Designing a Helical Minibinder for a Bacterial DUF1828 Protein

The target is a bacterial DUF1828 domain-containing protein, or possibly one domain of it: MDRFLNLIKESFDGKIDIYPRREGLFQLILPVFYEDGDMVDVYIRQSPDNKEKIRISDCGMTLMRLSYTYDISSPSGEKIFETILSQNGTLNQDGNLYLESTPELIYQNIMQFIGCQQKICTMRL

The starting binder has 73 residues: SEYERASKPLAKIMLQIDKARAELKKVGSGGLARKIRKLIAKLRPERKVAKSRFIDATIDHLAAIKAGLVKPN

Computed backbone of the complex, before any changes:
């Protein structure tokens, strides 16, 4: 895991911090914020399905931020939501959004995941 | 589920902050704006605690699904 943390930090030119949240789970400290001043919710771990991959996830926060003001259960809401996930290669497990990445593509895939989070948050507008 | 129950306190605080931010935008400046900013500043650490509890509940739920102790929702 330390190799992955070093690669991630190097991929961002050392301009991010990585904070241990639990054993094997780390929060990325990124300078990307929502309009209410809250930072984007990005977590990483070694993929439980493939030791060579990194799992990028939000611990359920993206759907939580959408759902308290938006009825995602409407037919159009579900379709838009699923389309955004599909276009961004993002999976949903019980409200936990995640993306699996090789170390070589980690910068691109973290940025892809953040873009997905931002697109979903605009659905409430 | 446990993360769904943890979401309600977080949602309440997020709504309070949203309403306060909307009111601050209407007021703009002055003594009332200062009071509203003070309220938001008080609510932010409460949001942090509720968010941490929601995130913990989500992590626990996903671990329990992987262990076969609960079904996915």
């Amino acid at each position: 895991m330390d190799r992955f943390l070093n690669l991630i930090k190097e991929s961002f030119d050392g301009k991010i911090d990585i904070y241990p949240r639990r054993e094997g789970l780390f929060q990325l400290i990124l300078p990307v914020f929502y309009e209410d001043g809250d930072m984007v919710d990005v977590y990483i771990r070694q993929s439980p399905d493939n030791k060579e991959k990194i799992r990028i996830s939000d611990c359920g926060m993206t759907l939580m931020r959408l759902s308290y003001t938006y009825d995602i259960s409407s037919p159009s809401g579900e379709k838009i939501f699923e389309t955004i996930l599909s276009q961004n290669g993002t999976l949903n497990q019980d409200g936990n959004l995640y993306l699996e990445s090789t170390p070589e593509l980690i910068y691109q895939n973290i940025m892809q995941f953040i873009g997905c989070q931002q697109k979903i948050c605009t659905m409430r507008l | 589920s446990e993360y769904e129950r943890a979401s309600k306190p977080l949602a309440k605080i997020m709504l309070q902050i949203d309403k306060a931010r909307a009111e601050l935008k209407k007021v703009g400046s002055g003594g009332l704006a200062r009071k509203i900013r003070k309220l938001i500043a008080k609510l932010r650490p409460e949001r942090k605690v509720a968010k941490s509890r929601f995130i913990d509940a989500t992590i626990d739920h996903l671990a329990a699904i992987k262990a076969g102790l609960v079904k996915p929702n």

The binder lays two helices against the target. Helix 1 covers target M61, M64, R65 and Y68 and reaches E35, D36 and R124. Helix 2 runs from the target's acidic D36, D38 and D41, across C59 and M61, to R21, R22 and the region around D94. Every structure and outcome here is a prediction, with no measured affinity behind it. Each step mutates the parent sequence, meaning the best binder so far, and is compared with it.

The first step is Y3E/D56L. Binder Y3 hydrogen-bonds to the backbone of target D94, and binder D56 forms salt bridges with target R21 and R22. The calculation disfavors the pair. E3 makes no lasting contact, and L56 merely rests against target R22. Losing charge pairing is a plausible cause, though either mutation could contribute.

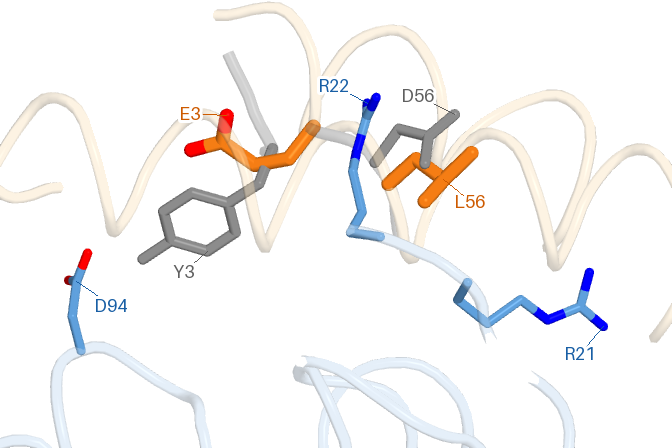
D56L and Y3E near target R21, R22 and D94, with old side chains gray, new ones orange and target residues blue. Here and below, any dashes link polar atoms that lie close in one sampled model; the text counts only contacts that most of the models share.

A11P changes a helix 1 alanine that grazes target M64 and Y68. The calculation has no real preference, so the parent sequence stays. Proline sits more closely against both residues, but its tendency to strain a helix may offset this.

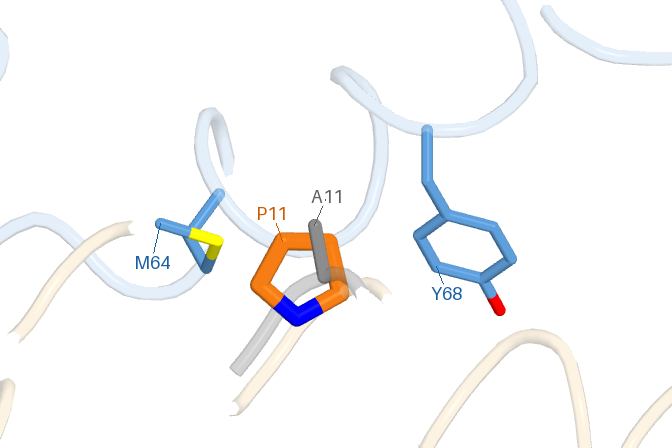
A11P beside target M64 and Y68.

Next comes R21H/I59W. Binder R21 lies along target E35 and D36 and hydrogen-bonds to the E35 backbone, while binder I59 touches target R22, L25 and C59. This variant is disfavored. H21 only brushes D36, and W59 trades C59 for target R45. The large ring may fit poorly where isoleucine sat, but its effect is not isolated.

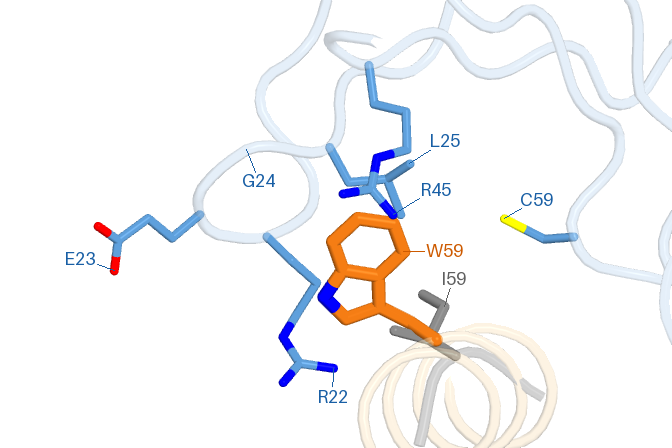
I59W among target R22, L25, R45 and C59.

R21M/H61Y replaces the same arginine along with binder H61, which hydrogen-bonds to target D94. The result is about even, and neither mutation is kept. M21 still leans on target D36, while Y61 hardly reaches D94. Both original hydrogen bonds appear dispensable.

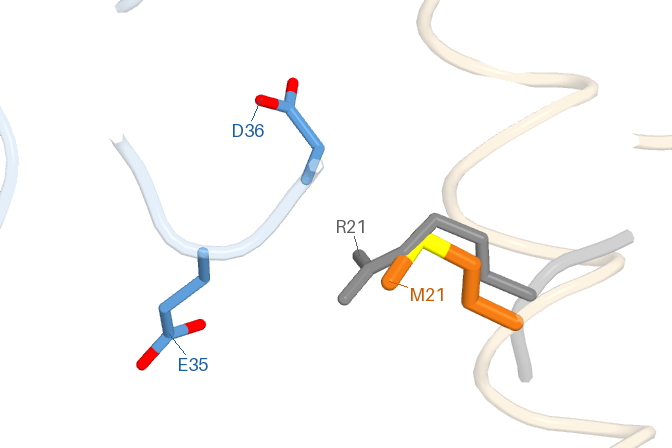
R21M beside target E35 and D36.

In R21K/I65V, that arginine becomes lysine, and binder I65, which rests on target D94, becomes valine. The calculation is indifferent, leaving the parent sequence in place. K21 has no stable contact and V65 only skims target Q93 and D94. Binder D18 also loses its salt bridge to target R124, though new contacts along helix 2 may compensate.

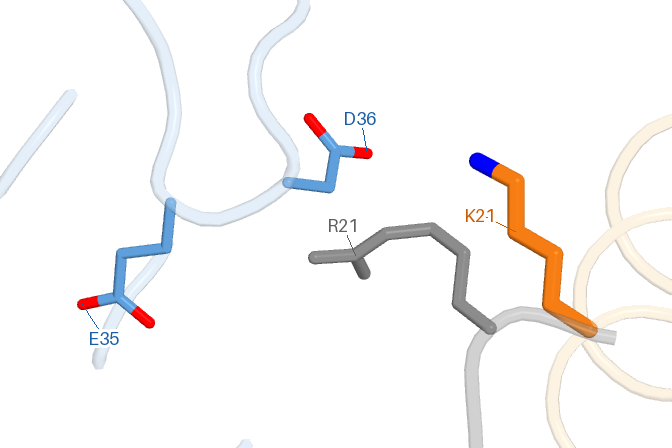
R21K near target E35 and D36.

R47F/D56W alters binder R47, which pairs with target D36 and lies against D38, and binder D56, the partner of target R21 and R22. The calculation strongly disfavors it. The binder adopts a different pose, with F47 against target M61 and M64 and W56 out of steady contact. The two charges may together help hold helix 2 in register.

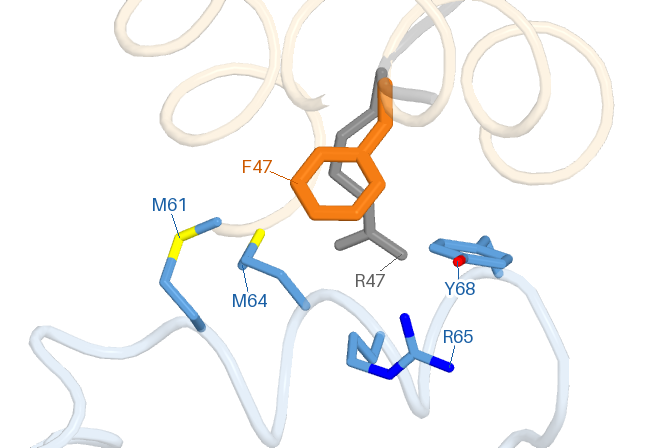
R47F with target M61, M64, R65 and Y68, the old binder laid onto the new pose.

R34K/L62Q changes binder R34, which has no regular partner on the target, and binder L62, which touches target Q93 and N96. It is neither favored nor disfavored and is set aside. K34 remains free and Q62 keeps the N96 contact, suggesting that this polar edge does not require leucine.

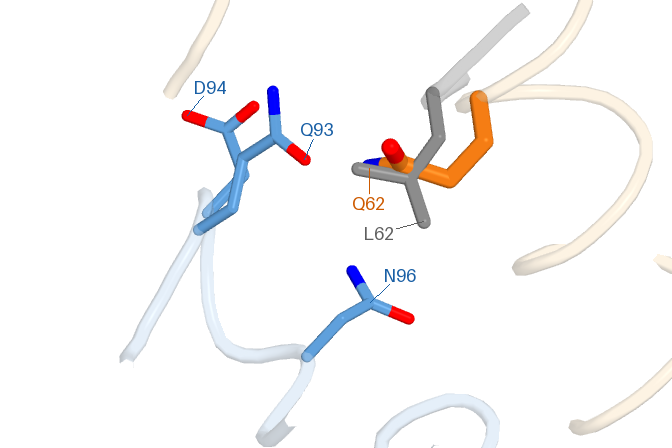
L62Q beside target Q93, D94 and N96.

R5I replaces a helix 1 arginine that makes no lasting target contact. The calculation favors it, and it enters the parent sequence. I5 does not engage the target either, but binder A11 now presses against target Y68 and binder M14 against target M64. Helix 1 may seat better, although no direct contact explains the gain.

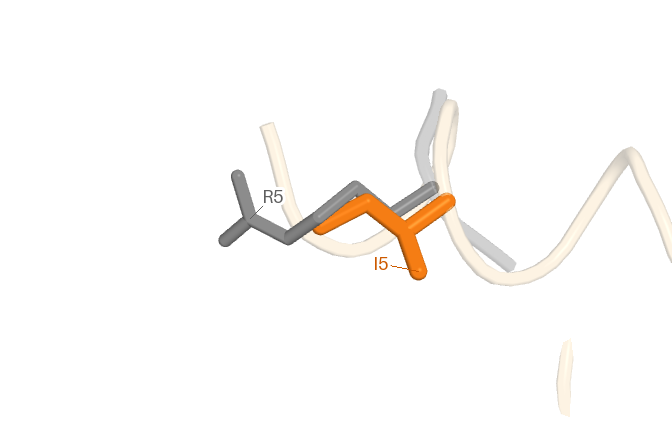
R5I, with no target residue close enough to be drawn.

The following step is S7Y/T58V. Binder S7 just reaches target M64, and binder T58 rests on target C59. The pair is favored, and both mutations are carried forward. Y7 lies against target M64 and Y68 and hydrogen-bonds to S67 and the Y68 backbone, while V58 keeps the C59 contact. Tyrosine offers both a nonpolar face and a hydroxyl, making it the likelier contributor, but neither mutation is tested alone.

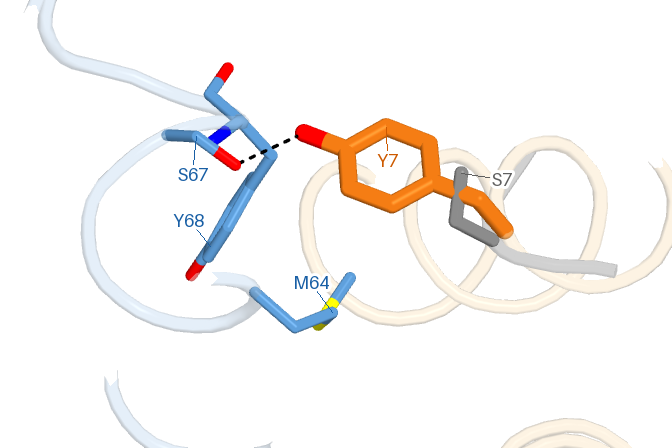
S7Y beside target M64, S67 and Y68.

K48R exchanges a helix 2 lysine that has no steady partner on the target. The prediction is essentially unchanged, and lysine stays. Arginine keeps the same charge and likewise finds no partner.

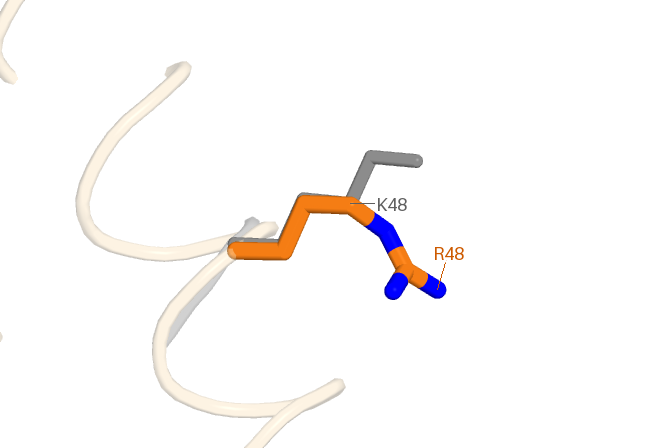
K48R, with no target residue near enough to appear.

R47A/H61L replaces the binder arginine paired with target D36 and the binder histidine bonded to target D94. This combination is heavily disfavored. Neither new residue holds a contact, and binder Y7 loses its hold on target Y68. Binder R21 and R44 form new salt bridges to the acidic loop without rescuing the design. Since the H61 bond has been lost before at little cost, R47 is the likelier source of the penalty.

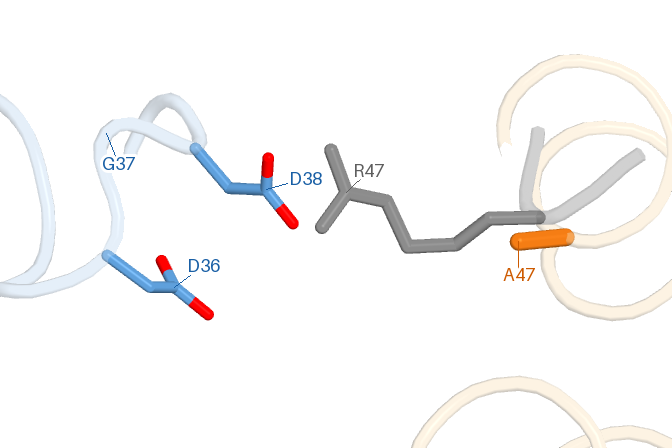
R47A beside target D36, G37 and D38.

L15G/D56G removes the binder side chains that meet target Y68 and target R21 and R22, respectively. The calculation disfavors it by a wide margin. Both glycines make only glancing contact, and binder Y7 no longer lies against Y68. Glycine also destabilizes helices, so the cost may combine lost contacts with a looser scaffold.

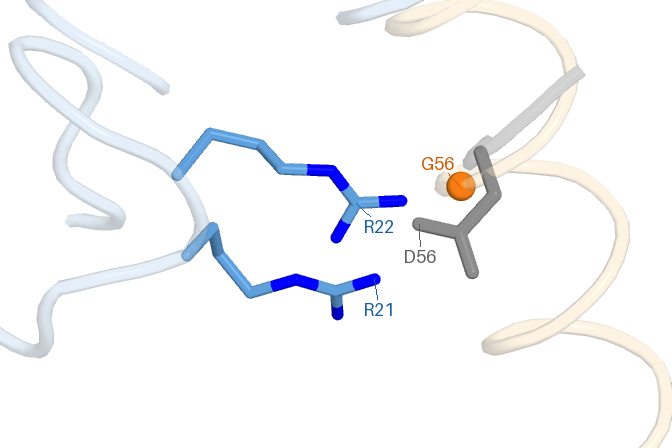
D56G beside target R21 and R22.

L15W/N73P changes the same leucine at target Y68 and the binder's terminal asparagine, whose backbone hydrogen-bonds to target D94. The variant is disfavored. W15 still touches Y68, but binder Y7 loses its packing there, perhaps displaced by the larger ring. P73 rests on D94 without the hydrogen bond, as proline has no backbone NH, and may share the cost.

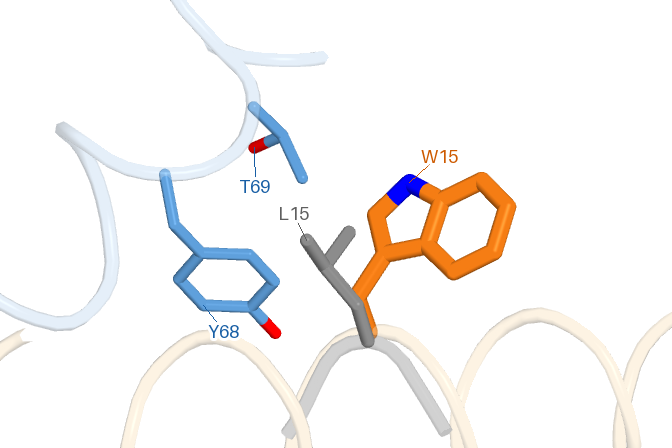
L15W beside target Y68 and T69.

In P45A/V58F, binder P45 sits in helix 2 without a steady target contact, and binder V58 touches target C59. The calculation favors this pair, which gives the new parent sequence. F58 spreads across target C59, G60, G95 and N96, where the glycines plausibly leave room for a ring. A45 gains no contact but may make the helix more regular, so the credit cannot be divided.

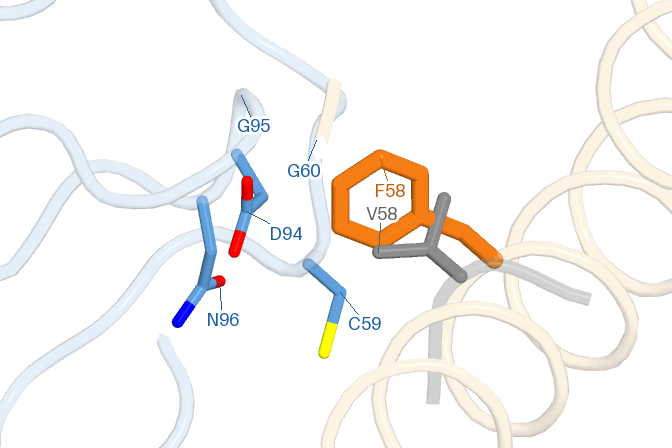
V58F among target C59, G60, D94, G95 and N96.

D18E/R44G alters binder D18, which sits near target D36, touches and hydrogen-bonds to Y68, and pairs with R124. It also removes binder R44, which hydrogen-bonds to the backbone of target D36. The change is disfavored. E18 keeps the salt bridge but loses Y68, and G44 holds no contact. Glutamate may be too long to serve both partners, though the glycine could also be responsible.

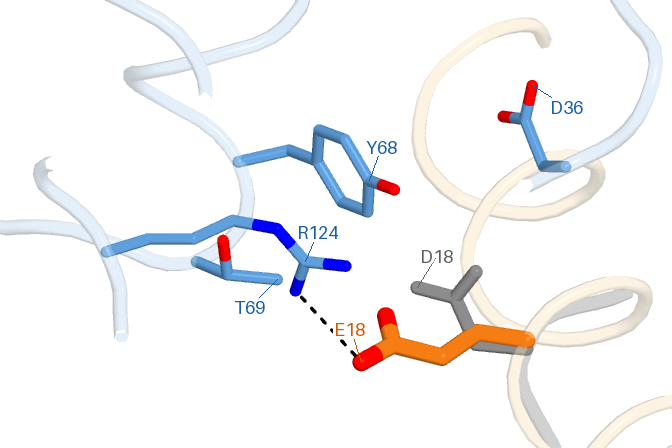
D18E among target D36, Y68, T69 and R124.

D18N takes the charge from that aspartate between target Y68 and R124 while keeping its size. The calculation disfavors this single mutation. N18 only brushes target D36 and Y68, the R124 salt bridge is gone, and binder Y7 also slips from Y68. Aspartate's combination of charge and short reach seems to outweigh any repulsion from nearby D36.

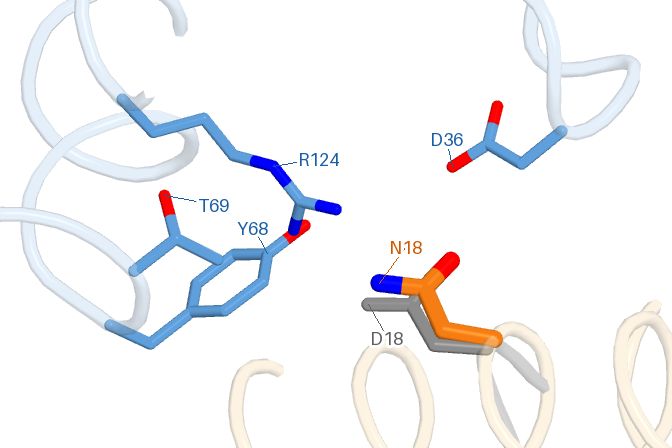
D18N among target D36, Y68, T69 and R124.

The best design carries R5I/S7Y/P45A/T58F, is strongly favored over the starting binder, and has a confidently predicted interface: SEYEIAYKPLAKIMLQIDKARAELKKVGSGGLARKIRKLIAKLRAERKVAKSRFIDAFIDHLAAIKAGLVKPN

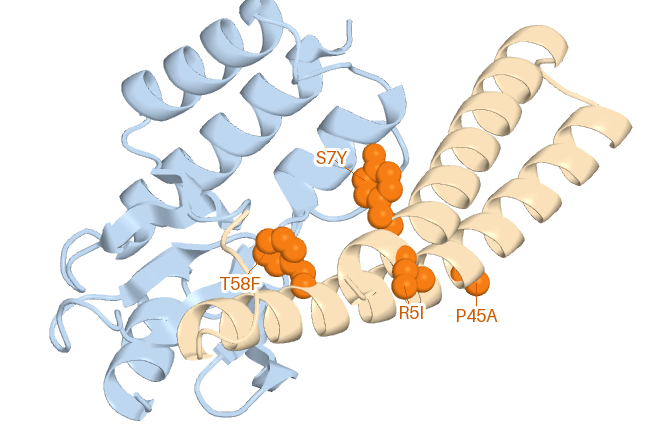
The whole final complex, with the target pale blue, the binder pale orange and side chains that differ from the start as orange spheres.

The predictions favor a nonpolar center bordered by matched charges. On binder helix 1, Y7, L10, M14 and L15 cover the target patch formed by M61, M64 and Y68, and a short acidic side chain at 18 links target Y68 and R124. On helix 2, F54, I55, F58 and I59 supply aromatic and branched side chains around target C59 to M61. Binder R47 and K51 bring positive charge to target D36, D38 and D41, while binder D56 and D60 bring negative charge to the target's R21 and R22 pair. Isoleucine at binder position 5 is favored, apparently indirectly, and positions 11, 21, 48, 61, 62 and 65 accept at least some substitution.

The calculation argues against neutralizing binder D18. It also disfavors every variant that replaces binder R47 or D56, puts glycine in the helices, or places tryptophan at 15 or 59, although each of these comes with a second mutation and so is not isolated.